The target is inosine-5'-monophosphate dehydrogenase from Eubacteriales.

Target sequence: MKIRDIMHYEVVMLNPEDTVKKALDLMNEKKINGAPVVDKYRKLQGIVVKADIYRFLIEEGHYDTYPISNIMTKSVVTADIDEDIVDAAQKIIENNIEAIPILEDKKVVGLLSMENIIEHFIELNKRR

Starting nanobody, numbered sequentially along the chain: EVQLVESGGGLVQTGDSLRLSCAASGSDVNLNFVAWFRQAPGKQRELVARVQNDVPILYADFAKVRFTISRDTAKQTVYLQMSSLRPEDTAVYYCAVDQSFKKYWGQGTQVTVSS

Every structure and outcome here is a computed prediction, and none has been tested at the bench.

The first step makes two changes in the binder's CDR2, N53S and L58Y. N53 hydrogen bonds through its backbone to target R42, while L58 rests against target R4 and E104. With this pair assessed, the binder is predicted to badly underperform the starting design, which stays as the working design. The variant has no reliable docked position. Tyrosine may be too bulky for the leucine's place, but the two changes can't be separated.

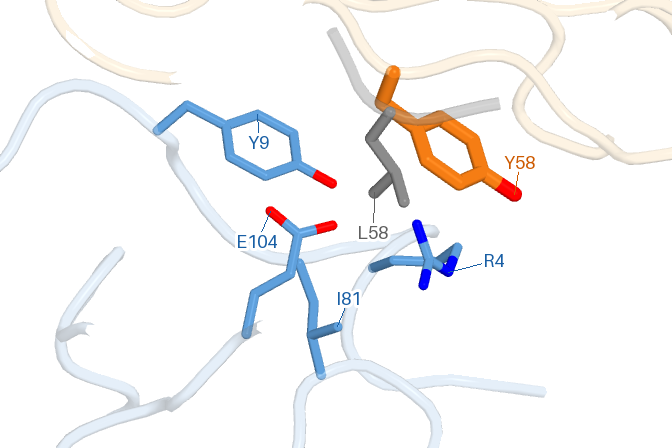
L58Y near target R4, Y9, I81 and E104, with the old side chain in gray, the new one in orange and target residues in blue. Only one of the repeated predictions is pictured each time, with dashes for its possible hydrogen bonds; some don't hold up in repeat predictions, and the text doesn't count them.

Next, L58G alone removes the side chain that lies against target R4 and E104. Predicted binding is sharply diminished, and again the binder finds no dependable placement. Leucine probably supplies useful contact with the hydrocarbon stems of those charged residues, which glycine cannot do.

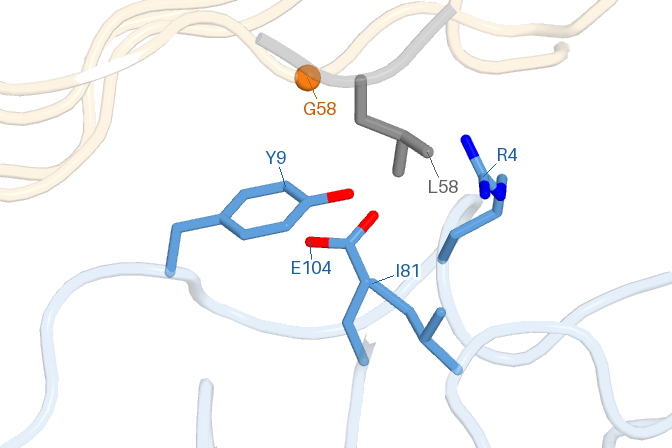
L58G with target R4, Y9, I81 and E104.

The next step combines N53D with F101L in CDR3. N53 has its backbone bond to target R42. F101 bonds through its backbone to target E10 and leans on E10, V12 and K30. The pair yields a binder predicted to grip more firmly, and it becomes the working design. L101 keeps the backbone bond and the contacts with E10 and V12. D53 only grazes R42, but its neighbor D54 now forms a salt bridge with that arginine, and binder D98 gains a hydrogen bond to the backbone of target E10. These new bonds may help, though neither change can be credited alone.

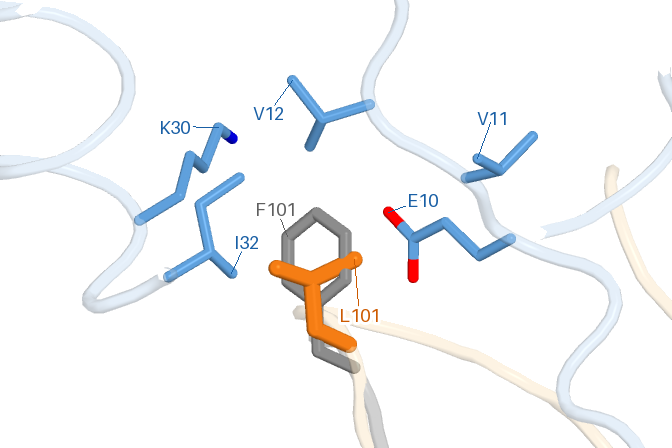
F101L among target E10, V11, V12, K30 and I32.

P56T replaces a CDR2 proline that only brushes target E104. Binding comes out far weaker than for the working design in the prediction, with no convincing bound arrangement. So light a contact hardly explains this. More likely, the rigid proline shapes the stretch of chain that presents binder V55 and L58 to the target.

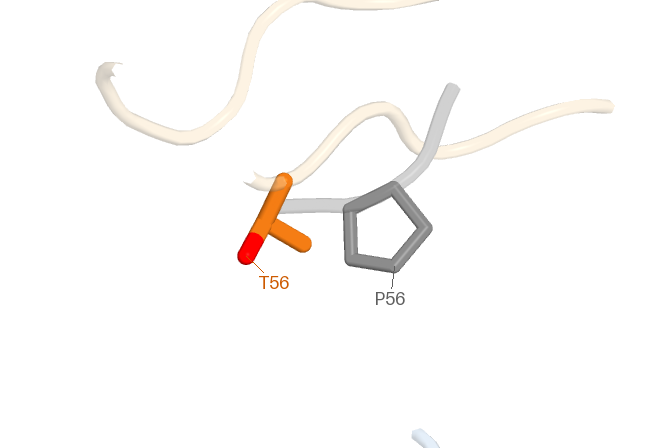
P56T, with no target residue near enough to draw.

Now come D53E and D98N. D53 lightly touches target R42, and D98 in CDR3 hydrogen bonds to the backbone of target Y9 and E10. Where these changes are made, modelled affinity slips. E53 makes a backbone bond to R42, but binder D54 loses its salt bridge. N98 keeps the Y9 bond and touches target H8, while giving up the E10 bond. The lost polar contacts could contribute, and either change might be responsible.

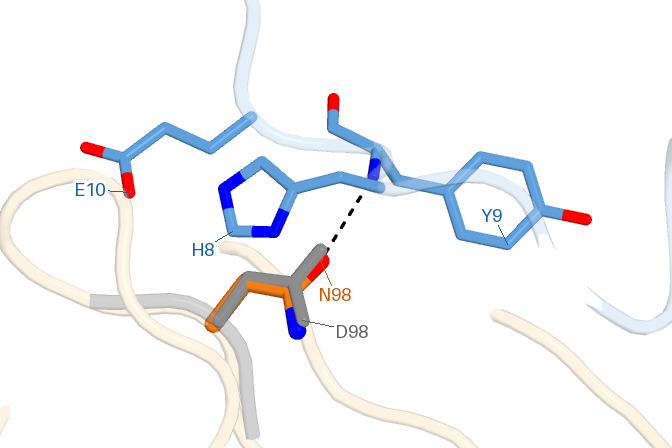
D98N beside target H8, Y9 and E10.

R50I changes a CDR2 arginine that lies against target Y9 and forms a salt bridge with target E104. Should it be adopted, the target is expected to be held much more weakly. The prediction no longer settles on a bound position. Arginine can offer both a broad surface to the tyrosine ring and a positive charge to the glutamate, and the shorter, uncharged isoleucine probably replaces neither well.

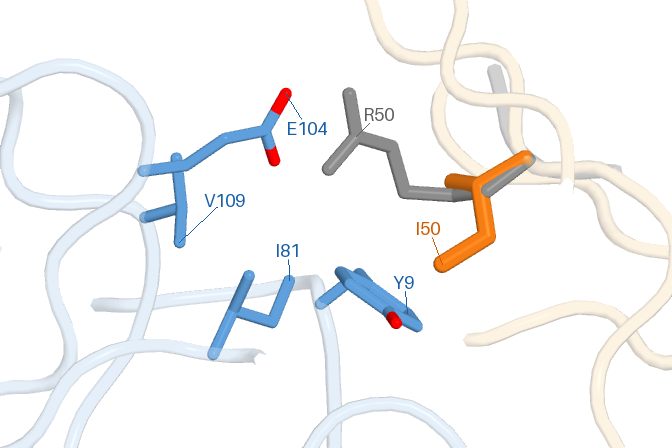
R50I laid onto the earlier design's pose, with target Y9, I81, E104 and V109.

V55I adds one carbon to a CDR2 side chain resting on target R42. In the prediction, this binder performs like the working design, so valine stays. I55 touches the same arginine, and the salt bridge from binder D54 to R42 disappears. Apparently there is room for a slightly larger hydrophobic group, and that bridge can be lost at little overall cost.

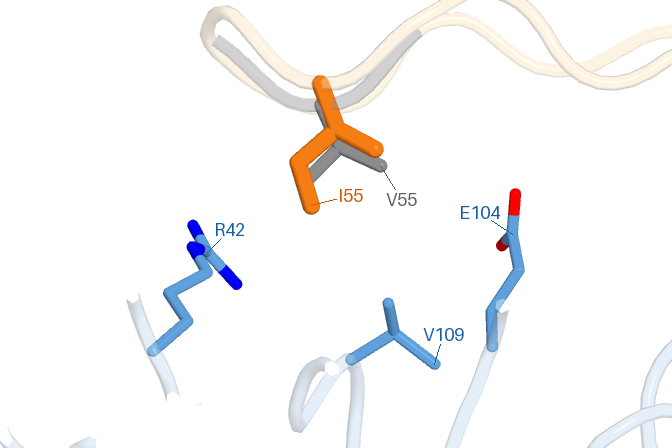
V55I near target R42, E104 and V109.

K103R swaps one positive residue for another in CDR3, where the lysine hydrogen bonds to the backbone of target M7 and contacts target H8. Predicted binding is enhanced, and R103 joins the working design. It keeps both interactions, while binder D98 trades its bond to target E10 for contact with H8. Arginine's flat tip, rich in hydrogen bond donors, may suit this exposed backbone better, though the contacts alone don't show why.

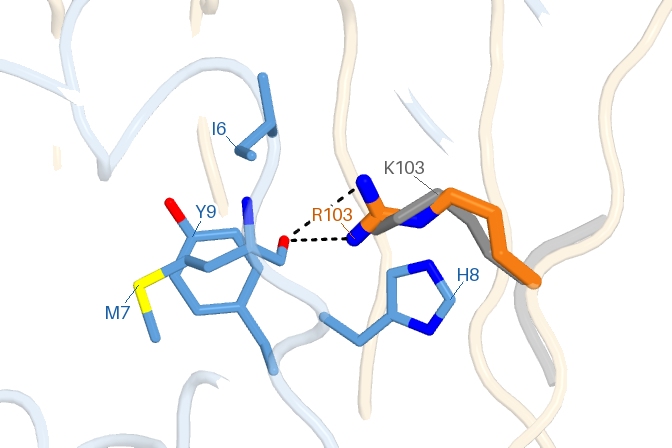
K103R alongside target I6, M7, H8 and Y9.

I57P alters a CDR2 residue that has no consistent contact with the target. It yields a binder predicted to grip far less firmly. The proline makes no lasting contact either, so the cause is probably within the binder. Proline restricts the backbone and removes an amide hydrogen, which could distort the chain right beside L58.

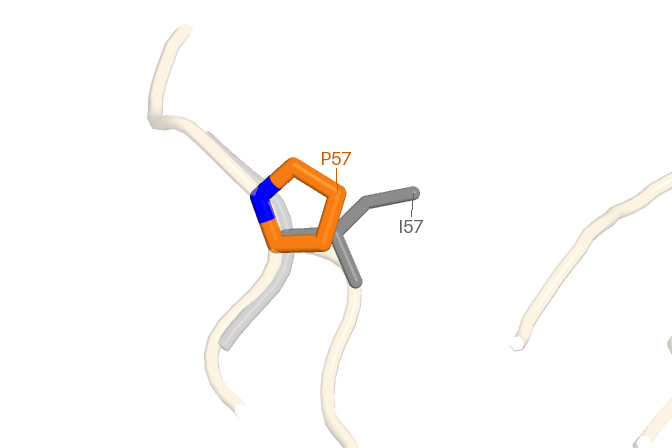
I57P, with no target residue close enough to show.

L101W replaces the leucine that, in the working design, touches target E10, V12 and K30 and bonds through its backbone to E10. Computed binding comes out much weaker. Yet W101 keeps all those interactions and reaches target V11 too, so the contacts don't account for the drop. The large indole may fit awkwardly in a spot where leucine sits comfortably.

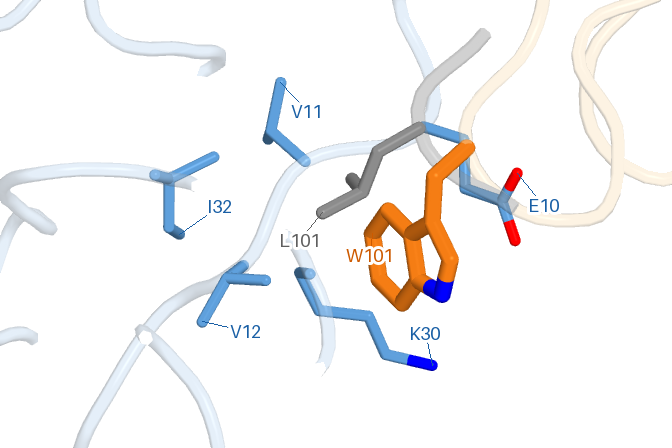
L101W among target E10, V11, V12, K30 and I32.

The following step pairs F33M in CDR1 with D98Y. F33 lies against target Y9 and E10, and D98 touches target H8 and bonds to the Y9 backbone. With both made, predicted affinity falls steeply and no trustworthy docking emerges. A tyrosine at binder position 98 could crowd the target loop and break the aspartate's hydrogen bond, but the methionine's part is unknown.

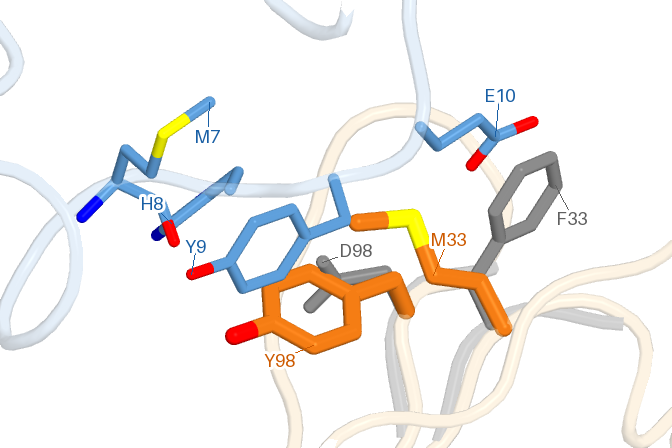
D98Y and F33M laid onto the earlier design's pose, with target M7, H8, Y9 and E10.

D54G removes the CDR2 aspartate that pairs with target R42. Should it be adopted, the modelled hold on the target is far weaker. G54 makes no regular contact, binder V55 comes away from R42, and L58 leaves target R4. Since V55I shed the same salt bridge with little effect, the bridge is unlikely to be the whole story. A flexible glycine may loosen the entire loop.

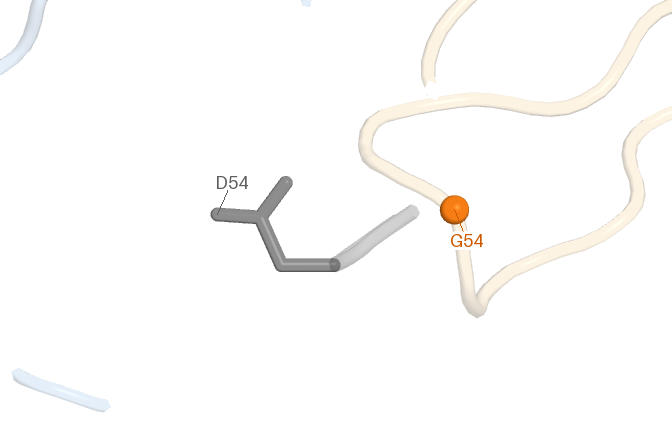
D54G, with the old binder laid onto the new pose and no target residue near enough to draw.

R103W puts an aromatic ring in place of the arginine that bonds to the backbone of target M7 and touches H8. This binder is predicted to underperform the working design. W103 keeps both interactions and adds contact with target Y9, while binder D98 gains hydrogen bonds to target H8 and the E10 backbone. However, binder L101 no longer nestles against E10 and V12. The ring may shift CDR3, costing more than the new contacts repay.

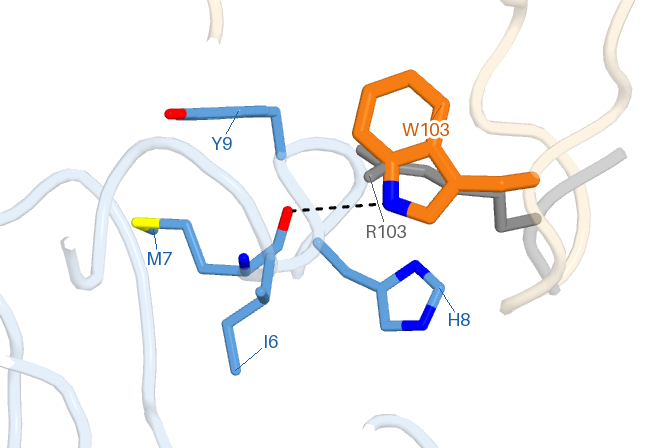
R103W alongside target I6, M7, H8 and Y9.

Q52W and D54L come together in CDR2. Q52 lies against target Y9 and V109 and hydrogen bonds to the backbone of both, while D54 has its salt bridge to target R42. Predicted binding is greatly diminished, and the binder's position becomes uncertain. Tryptophan is unlikely to reproduce the bonding of glutamine's amide, and leucine cannot form a salt bridge. Either loss could matter.

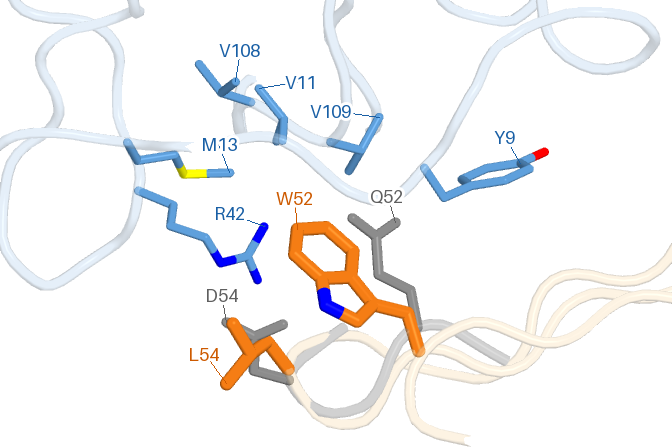
Q52W and D54L with target Y9, V11, M13, R42, V108 and V109.

R103Y again replaces the arginine that meets target M7 and H8. It yields a binder expected to grip much less firmly. Y103 preserves those contacts, and binder D98 gains the same bonds as with tryptophan, but its negative charge now sits close to target E10. Binder L101 loses its side-chain contacts with E10 and V12, and L58 parts from target E104. Charge repulsion and a poorer overall fit are plausible causes.

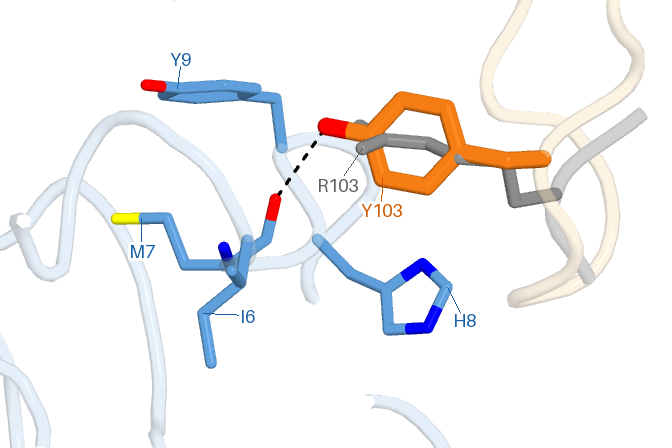
R103Y alongside target I6, M7, H8 and Y9.

Another step combines L101Y with R103Y, changing both the leucine against target E10, V12 and K30 and the arginine at target M7 and H8. Modelled binding comes out far weaker than for the working design. Both tyrosines keep their predecessors' contacts, and Y101 adds a hydrogen bond to the V12 backbone. Still, binder D98 sits near the like charge of E10, and L58 loses target E104. These features also appear with R103Y alone, suggesting that good contact at position 101 cannot make up for them.

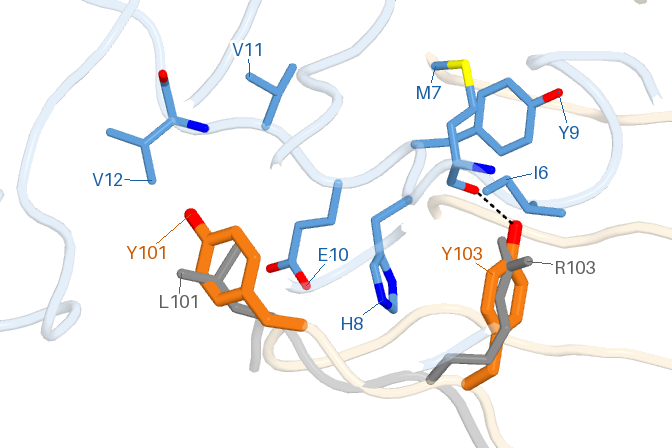
L101Y and R103Y along the target stretch from I6 to V12.

Next are F33Y and Q99E. F33 rests on target Y9 and E10, and Q99 in CDR3 just skims E10. Where these changes are made, predicted affinity is preserved, and the working design stays as it is. Y33 and E99 make the same contacts as before, and binder D98 regains its bond to the E10 backbone. The added hydroxyl seems to be accommodated, and E99 may be too peripheral for its charge to matter much.

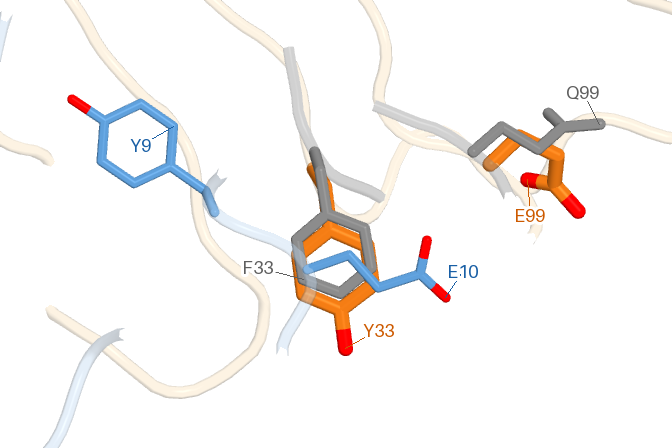
F33Y and Q99E next to target Y9 and E10.

F33T and S100N change the ring lying against target Y9 and E10, and a CDR3 serine whose backbone bonds to E10. Should they be adopted, the target is predicted to be held more tightly, so both enter the working design. T33 touches Y9 but not E10. N100 keeps the backbone bond, binder Q99 gains its own backbone bond to E10, and D54 lets go of target R42. The smaller threonine may let CDR3 settle closer to E10, although S100N could equally be responsible.

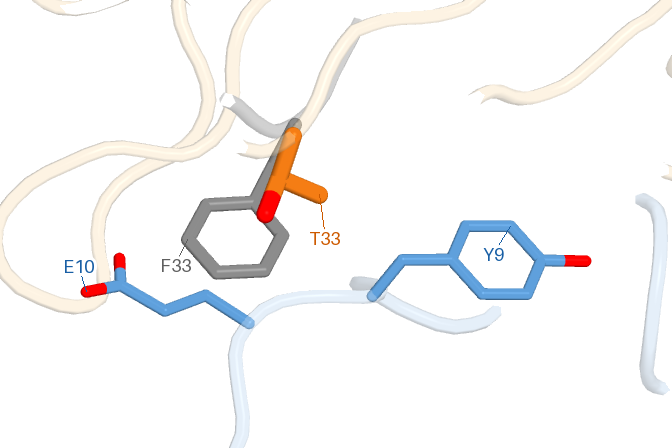
F33T next to target Y9 and E10.

The best design overall carries F33T, N53D, S100N, F101L and K103R. It is predicted to bind far better than the starting nanobody, with a confidently modelled interface.

Final sequence: EVQLVESGGGLVQTGDSLRLSCAASGSDVNLNTVAWFRQAPGKQRELVARVQDDVPILYADFAKVRFTISRDTAKQTVYLQMSSLRPEDTAVYYCAVDQNLKRYWGQGTQVTVSS

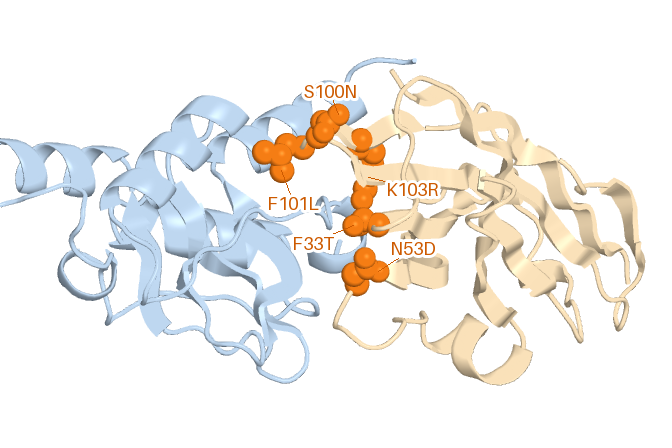
The whole final complex, with the target in pale blue, the binder in pale orange and side chains that differ from the start as orange spheres.

The predictions favor a binder that follows the target loop from M7 to V12 with hydrogen bonds. Binder R103 and D98 meet the backbone of target M7 and Y9, while binder residues 99 to 101 use their own backbone to engage E10. Arginine is the preferred residue tried at binder position 103, and a moderately sized leucine suits position 101, against target V12. Position 33 needs no ring, at least alongside N100.

In CDR2, the favored arrangement keeps R50 against target Y9 and paired with E104, the amide of Q52 bonded to target Y9 and V109, and leucine at 58 against target R4 and E104. Valine or isoleucine serves at 55, beside target R42. Binder framework residues F37, Q44 and L47 touch the start of the target chain but were never varied.

The predictions argue against aromatics at binder position 103, tryptophan at 101, and crowding D98 toward the like charge of target E10. They also favor leaving binder D54, P56 and I57 alone, probably because these residues hold CDR2 in shape even where they hardly reach the target.